# A helical minibinder against a DUF4268 protein

A phenylalanine lay on one of the target's helices, with a histidine and a serine on one side of it and a stretch of glutamates on the other. This mixed surface belonged to a DUF4268 domain-containing protein from Flavobacteriia, and a 66-residue minibinder met it with the first two of its three helices. The structures and binding effects described here, however believable, were all computed rather than measured.

Target sequence: MYQILITLFSKEEAKRIKHEFWTAFGSYMKLQPNAEGRRINWINYKTGIKGLFFKTDVFNRHAEISVQVAHPDPSYQQMIWEQLEEFELVFASYCGDDWVWEKNDFSDEGKPISSIRLKLDQVSIYRESDWAEIIRFLKENSIALDAFWVDHKASFDLFK

Starting binder: NPLFDVIDKQNDLIDKLEKEGAEKNKVEIAILRRRLAKMEARADELYGPEYAVHKREYEARRRARQ

Co-folded model of the target and the binder:
Amino acid sequence: MYQILITLFSKEEAKRIKHEFWTAFGSYMKLQPNAEGRRINWINYKTGIKGLFFKTDVFNRHAEISVQVAHPDPSYQQMIWEQLEEFELVFASYCGDDWVWEKNDFSDEGKPISSIRLKLDQVSIYRESDWAEIIRFLKENSIALDAFWVDHKASFDLFK
Amino acid sequence: NPLFDVIDKQNDLIDKLEKEGAEKNKVEIAILRRRLAKMEARADELYGPEYAVHKREYEARRRARQ
Repeated sequence: MYQILITLFSKEEAKRIKHEFWTAFGSYMKLQPNAEGRRINWINYKTGIKGLFFKTDVFNRHAEISVQVAHPDPSYQQMIWEQLEEFELVFASYCGDDWVWEKNDFSDEGKPISSIRLKLDQVSIYRESDWAEIIRFLKENSIALDAFWVDHKASFDLFK
Repeated sequence: NPLFDVIDKQNDLIDKLEKEGAEKNKVEIAILRRRLAKMEARADELYGPEYAVHKREYEARRRARQ
């Protein structure tokens, strides 16, 4: 009995597992309407604001949901971030106050961004027994983030 | 100038929210006014007389809409 050995993955197996996870999450969210009652793409969320992204990610040691400000014009990136900062208490009323706000952060590609991140630690995309907990975490926080955005996105229309 | 453009659009948004319902939108308006004050202070610090001229021209256009 060598359960430790089941954590060894080929590159091809890791890719298959990631595809299976995101297919499962997508299917789970398919029936979930957003705060406006619409069917939306929860995995590729559309904020309607250039350079503003809501992302979900799952890794070997944690899962994450984030707001990322990655506008190509640094002035707009800073102004969008500072507008979000003015809404921090409102954001917390929808999403909670456990999110980490980081003005000077980096994207997965190494680009300078500003971010608001919430992590679920000690879970793995490669441990299928974690998937129910990960999916619940991503779903609950995506719904909260969408509710915030639906109610307050008009205050960001100046950045379109 | 991006900062001037954003300031103008923020003023316009606040005007719209006040017109739609100042009481129902009072929290949102307060948040946006606080942000606007910070942006205007930055514009004055960075641009001085250039911003003063811009603000005067904007206010003239704004009054003409009313």

On helix 2 of the starting binder, Glu28, Ile31 and Leu32 gathered around that phenylalanine, target Phe87, and Glu28 also hydrogen bonded to target His152 and Ser155. Further along, binder Arg34 and Lys38 formed salt bridges with target Glu86, and Arg35 with target Glu82. On helix 1, binder Val6 nestled among target Tyr76, Met79, Leu158 and Phe159, while Gln10 hydrogen bonded to target Gln83.

Each variant was made from the running best and compared with it. All substitutions were in the binder, and every residue numbered above 66 belonged to the target.

## Helix 2 and the scaffold behind it

The variant carrying F4W, L46E and E59Q showed a gain in predicted affinity. These positions lay on helices 1, 2 and 3 respectively, and none held a lasting contact with the target before or after, although binder Pro2 newly reached target Ser75. The contacts offered little explanation, and no single substitution could be credited. All three were carried forward.

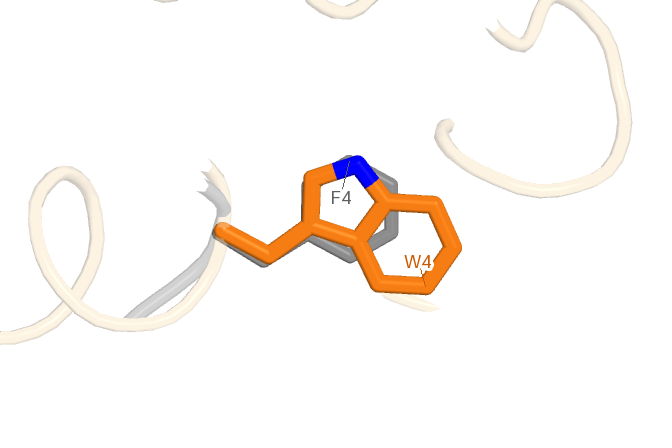
F4W, with no target residue near enough to draw; close-ups show the old side chain in gray, the new one in orange and any target residues in blue. Each close-up shows one of several predicted models, with close polar atoms joined by dashes; only those that persist from model to model count as bonds in the text.

Where E28V, R34L and R35E were made, predicted affinity fell steeply. The variant could not be placed reliably on the target. Valine could not supply the hydrogen bonds of binder Glu28, leucine could not pair with target Glu86, and glutamate at 35 would have faced a like charge in target Glu82. Any of these might have done the damage.

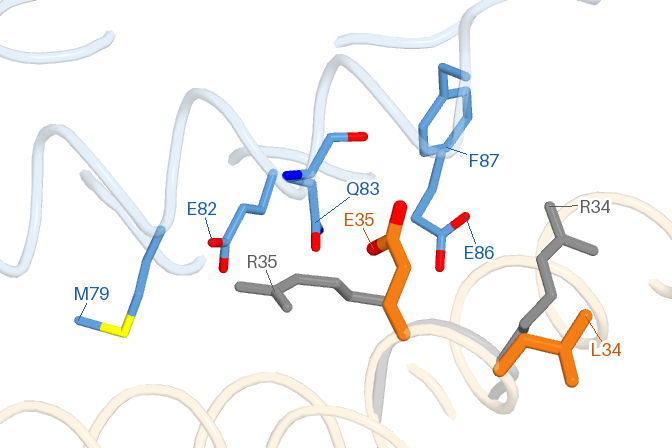
R35E and R34L, laid onto the earlier design's pose, beside target Glu82, Gln83 and Glu86.

The combination of L13A, L32F and R42N was classed by the prediction as strongly affinity-reducing. Binder Leu13 had rested against target Ser155, Leu32 against Phe87 and Ser155, and Arg42 had formed a salt bridge with Glu82. No dependable binding arrangement emerged afterwards. A gap at 13, crowding at 32 and the missing charge at 42 were all plausible causes.

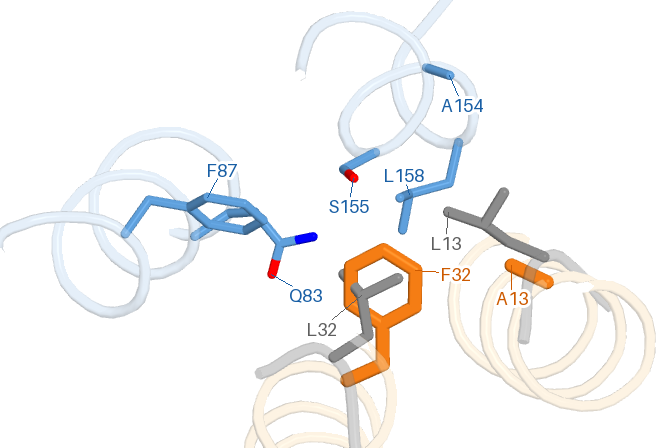
L32F and L13A near target Phe87, Ser155 and Leu158.

With E28H alone, the binder was expected to bind far less tightly. Its position on the target became uncertain. The carboxylate of binder Glu28 had been well suited to accepting hydrogen bonds from target His152 and Ser155. Histidine, though polar, has a different shape and no negative charge, which suggested that polarity alone was not enough here.

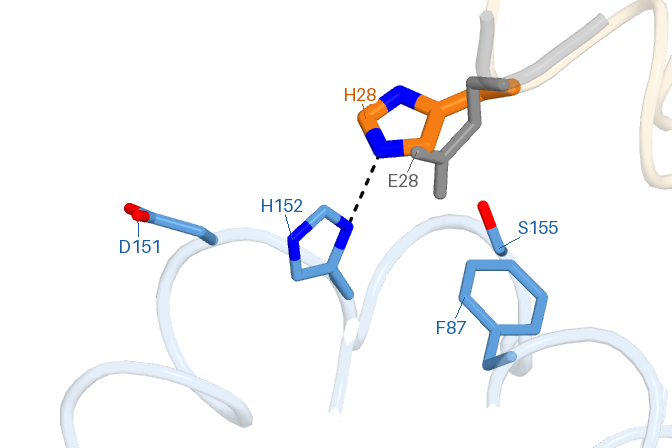
E28H beside target Phe87, Asp151, His152 and Ser155.

Together, L3M, L32I and K38R were flagged in the modelling as probably much looser than the running best. Binder Leu3 had only grazed target Met79, whereas Leu32 had lain against Phe87 and Ser155, and Lys38 had paired with Glu86. Each substitution kept its chemical class, yet no trustworthy complex resulted. Isoleucine branches closer to the backbone than leucine and may have fitted poorly at 32, but its effect was not isolated.

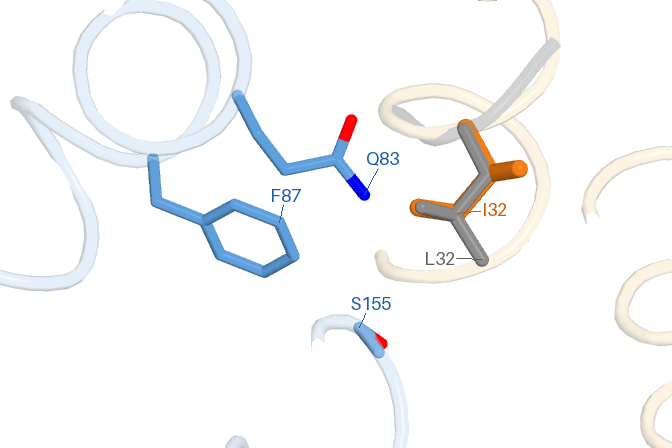
L32I beside target Gln83, Phe87 and Ser155.

## Helix 3, behind the contact face

Owing to E57R, the modelled interaction was reinforced. Neither the old glutamate nor the new arginine on helix 3 touched the target consistently. Reversing the charge made the binder more positive, which might have suited the acidic stretch of the site from a distance, though no contact showed this. Arg57 joined the running best.

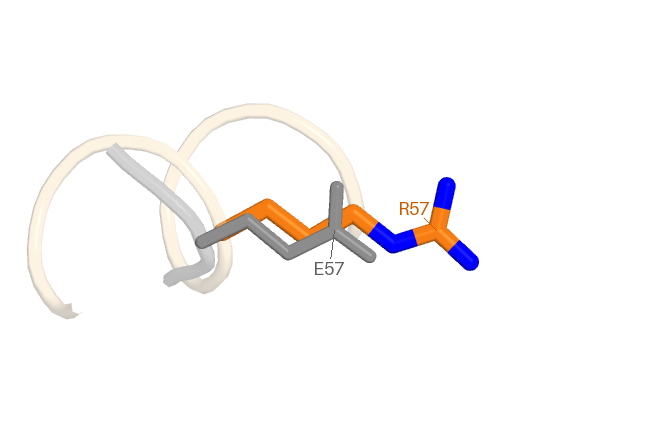
E57R, with no target residue within drawing distance.

The V53P variant brought a large loss of predicted affinity. Position 53 stayed clear of the target in both forms, but binder Arg34 lost its close packing with target Glu86. Proline lacks the backbone hydrogen needed for helical hydrogen bonding, so it probably distorted helix 3 and unsettled the binding helices indirectly.

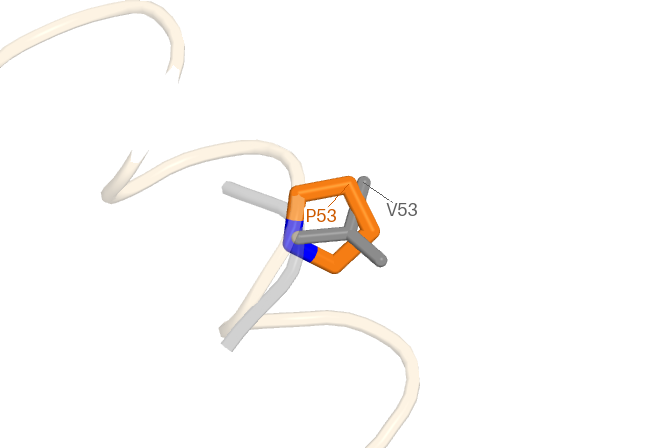
V53P, with no target residue close enough to appear.

## The histidine and serine beside Phe87

Where E28R was made, computed affinity dropped sharply. Binder Arg28 leaned on target His152 and hydrogen bonded to the backbone of Asp151, but gave up glutamate's contact with Phe87 and its hydrogen bonds to His152 and Ser155. Binder Val6 also parted from target Leu158. The new hydrogen bond apparently could not repay the loss of those made by the shorter, acidic side chain.

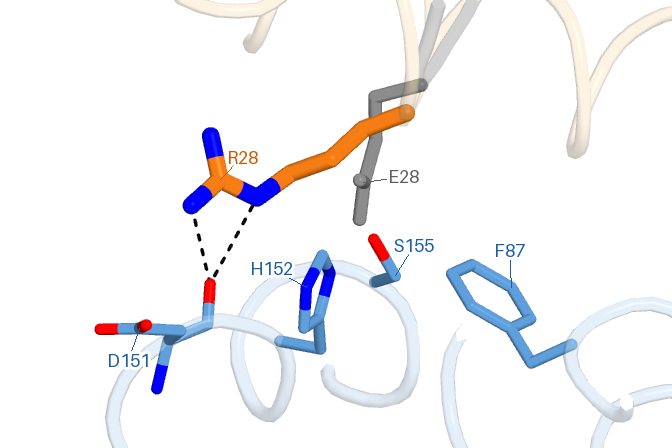
E28R among target Phe87, Asp151, His152 and Ser155.

## Helix 1 and the hydrophobic patch

The variant with L3I, V6M and K38L fell, by prediction, into the strongly affinity-reducing class. Binder position 3 still only brushed target Met79. Met6 kept valine's contacts with target Tyr76, Met79 and Phe159 but not Leu158, and Leu38 merely skimmed Glu86, where lysine had made a salt bridge. Binder Pro2 left target Ser75 and Tyr76, while binder Gln10 reached Leu158 and Met39 reached Met79. The longer side chain at 6 may have shifted helix 1, although the lost salt bridge was an equally fair suspect.

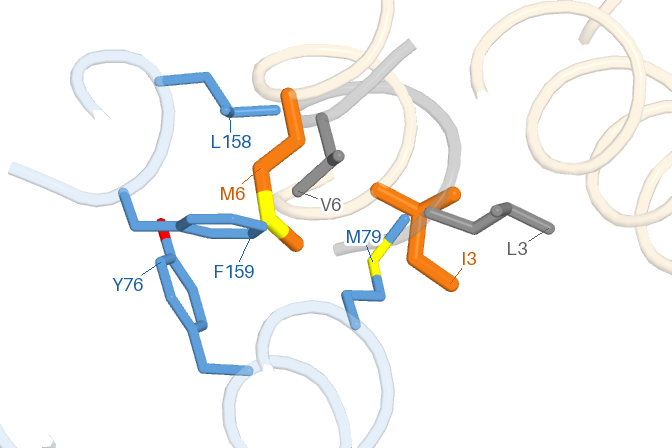
V6M and L3I near target Tyr76, Met79, Leu158 and Phe159.

With D5K, the binder was expected to hold less tightly. Both aspartate and lysine made only glancing contact with target Tyr76, so the contacts left the result unexplained. Acidic residues often stabilize the first turns of a helix, and that benefit may have been lost. Added positive charge was evidently not favored everywhere.

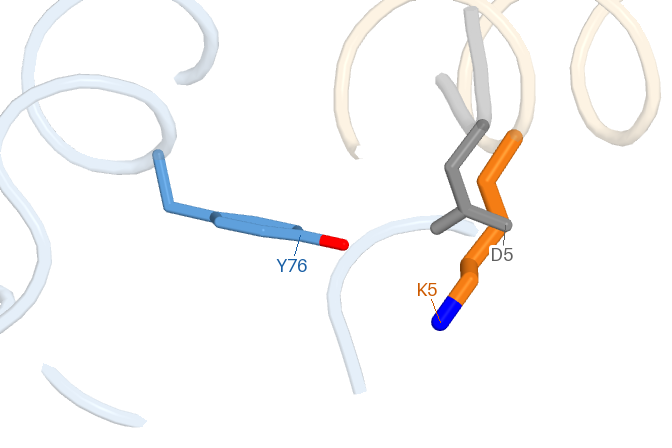
D5K beside target Tyr76.

## Along helix 2 and across to the tip of helix 1

The prediction flagged D44E as probably tighter than the running best. This position, late in helix 2, had no persistent target contact with either side chain. Glutamate kept the charge and generally favors helices more than aspartate does, so a steadier helix was one possible reason. Glu44 was retained.

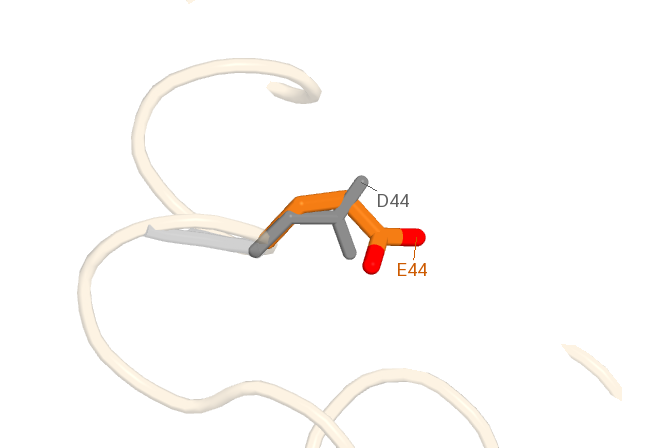
D44E, with no target residue lying near enough to show.

As a result of P2K and R35M, the modelled interaction was badly undermined. Binder Lys2 kept proline's contact with target Tyr76 and exchanged Ser75 for a salt bridge with Asp73. Binder Met35 lay against target Met79, Glu82 and Gln83, but lacked arginine's salt bridge to Glu82 and its contact with Glu86. Binder Gln10 also picked up target Leu158. Removing a positive charge from between the glutamates seemed the likelier cause, though this variant could not settle the matter.

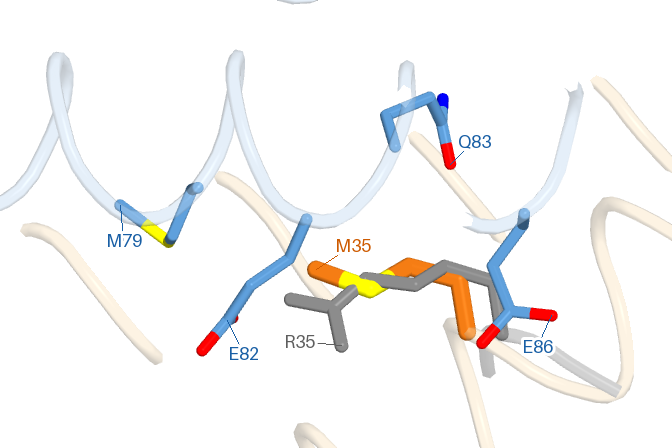
R35M among target Met79, Glu82, Gln83 and Glu86.

Pairing L3H with L32M led to a large loss in predicted affinity. Binder His3 scarcely reached target Ser75 and Met79, and Met32 kept Ser155 but lost Phe87. Elsewhere, binder Arg35 gained a hydrogen bond to the backbone of target Met79 and Gln10 met Leu158, while Pro2 left Ser75 and Arg34 lost its packing with Glu86. Leucine's branched end may have matched the aromatic ring better than methionine's slender chain, but His3 could have contributed too.

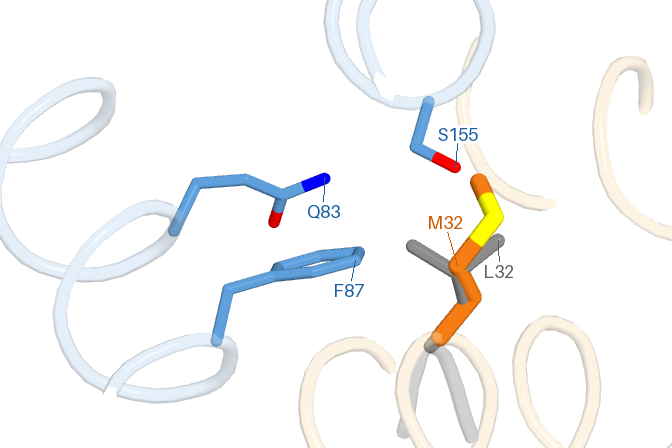
L32M near target Gln83, Phe87 and Ser155.

Where P2K and Y47F were made, predicted affinity climbed. Binder Lys2 again lay against target Asp73 and Tyr76 and formed a salt bridge with Asp73, while position 47 remained out of steady contact. The new charge pair at the rim was an attractive explanation, although an effect of Phe47 on the binder's own fold could not be excluded. Both were carried forward. The result also pointed toward R35M as the liability in the earlier pairing with P2K.

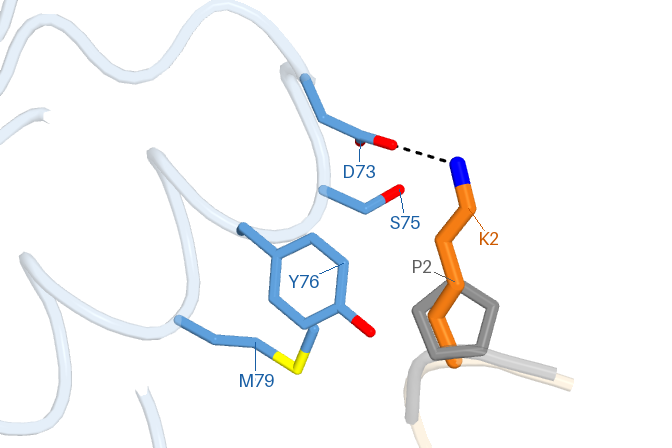
P2K beside target Asp73, Ser75, Tyr76 and Met79.

## Phe87 and the neighboring glutamates

Taken together, E28W and R34K were classified as strongly affinity-reducing in the prediction. No reliable bound structure was obtained. Tryptophan was probably too bulky for the place of binder Glu28 and could not copy its bonds to target His152 and Ser155. Lysine at 34 kept the charge that had paired with target Glu86 but had less reach, and its share of the loss was unknown.

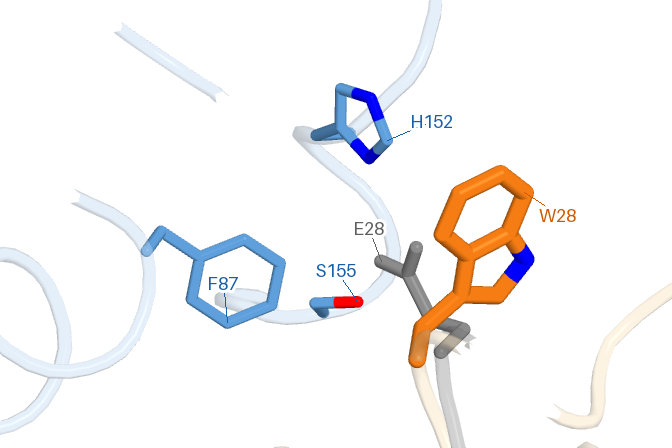
E28W near target Phe87, His152 and Ser155.

With E28A, L32V and R34I, far weaker binding was expected. Here too the binder's placement was unresolved. The substitutions shortened binder side chains that had met target Phe87, removed the carboxylate serving His152 and Ser155, and took away a charged partner of Glu86. Valine and isoleucine also suit helices less well than the residues they replaced, so several penalties may have combined.

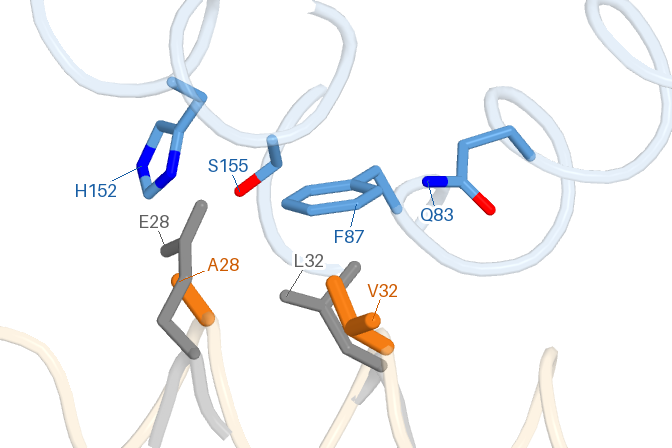
E28A and L32V near target Gln83, Phe87, His152 and Ser155.

The set K2P, R35M and E46H was flagged by the prediction as probably far looser than the running best. Binder Pro2 returned to target Ser75 and Tyr76 without the Asp73 salt bridge, Met35 touched Met79 and Glu82 with no charge to offer, and position 46 remained off the interface. Binder Leu32 lost target Ser155 and Arg34 lost its packing with Glu86, while Gln10 gained Leu158. The missing salt bridges plausibly mattered, but their costs could not be separated.

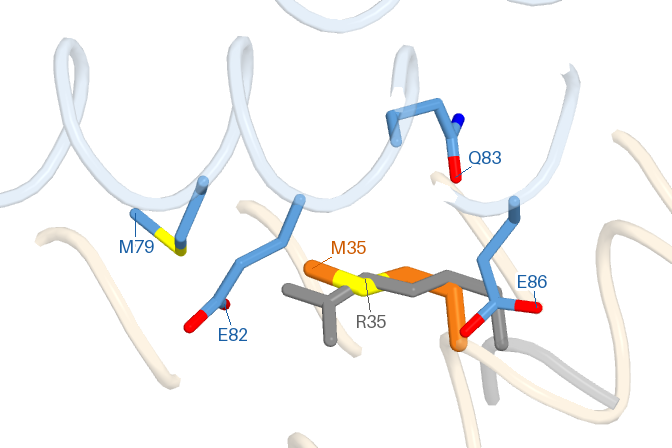
R35M beside target Met79, Glu82, Gln83 and Glu86.

Through R35K alone, the computed interaction was severely undermined. Binder Arg35 had stretched across target Glu82, Gln83 and Glu86 and formed a salt bridge with Glu82, whereas the lysine variant found no convincing seat on the target. Because the charge was unchanged, the position seemed to depend on arginine's longer reach and its broad, flat guanidinium group.

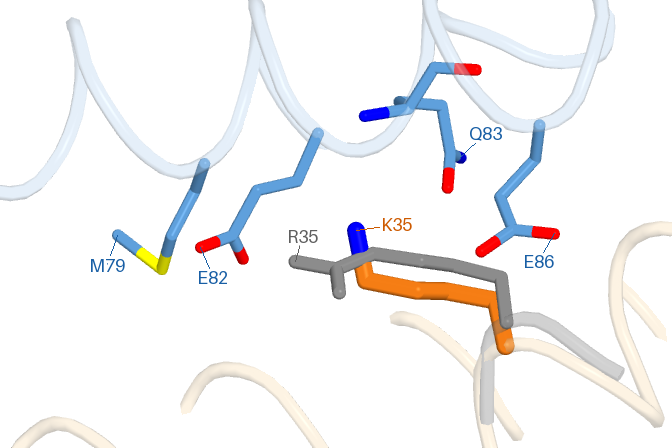
R35K near target Met79, Glu82, Gln83 and Glu86.

The R42S variant gave a large loss of predicted affinity. In the running best, binder Arg42 only grazed target Gln78 and Glu82, although it had paired with Glu82 in an earlier model. Ser42 made no lasting contact. On helix 1, binder Lys2 lost its packing with target Asp73, Val6 came away from Tyr76 and Phe159, and Gln10 gained Leu158. A positive charge at the edge of the acidic stretch may therefore have helped to orient the whole binder.

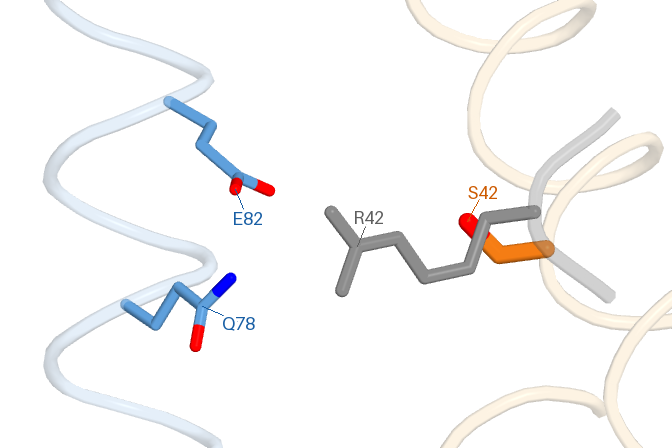
R42S beside target Gln78 and Glu82.

## The interface as a whole

The overall best design was the variant that added P2K and Y47F to the earlier F4W, L46E, E59Q, E57R and D44E. It was predicted to bind far better than the starting design, and its interface was modelled with confidence.

Final binder: NKLWDVIDKQNDLIDKLEKEGAEKNKVEIAILRRRLAKMEARAEEEFGPEYAVHKRRYQARRRARQ

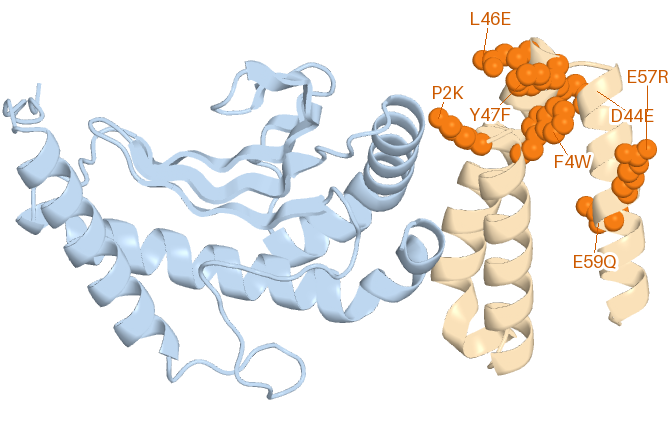
The whole final complex, with the target in pale blue, the binder in pale orange and the side chains that differ from the start as orange spheres.

The predictions favored keeping the contact face of helix 2 intact. The clearest preferences, each supported by single substitutions, were for binder glutamate at 28 facing target His152 and Ser155, arginine at 35 spanning Glu82, Gln83 and Glu86, and arginine at 42 near Glu82. Binder leucine at 32 against target Phe87, a compact valine at 6 in the hydrophobic patch, and Arg34 and Lys38 beside Glu86 also appeared to be preferred, though these were only changed in combinations. Binder Lys9, Gln10 and Ile31 made contacts but were never varied.

Predicted gains came from the rim and the scaffold: lysine at binder position 2 reaching target Asp73, introduced together with Phe47, and substitutions such as Glu44 and Arg57 that had no steady contact with the target. The predictions disfavored proline within helix 3, lysine at position 5, and stripping positive charge from the face that met the target's glutamates. They also warned against trusting a similar side chain at the heart of the interface, where even lysine could not stand in for Arg35.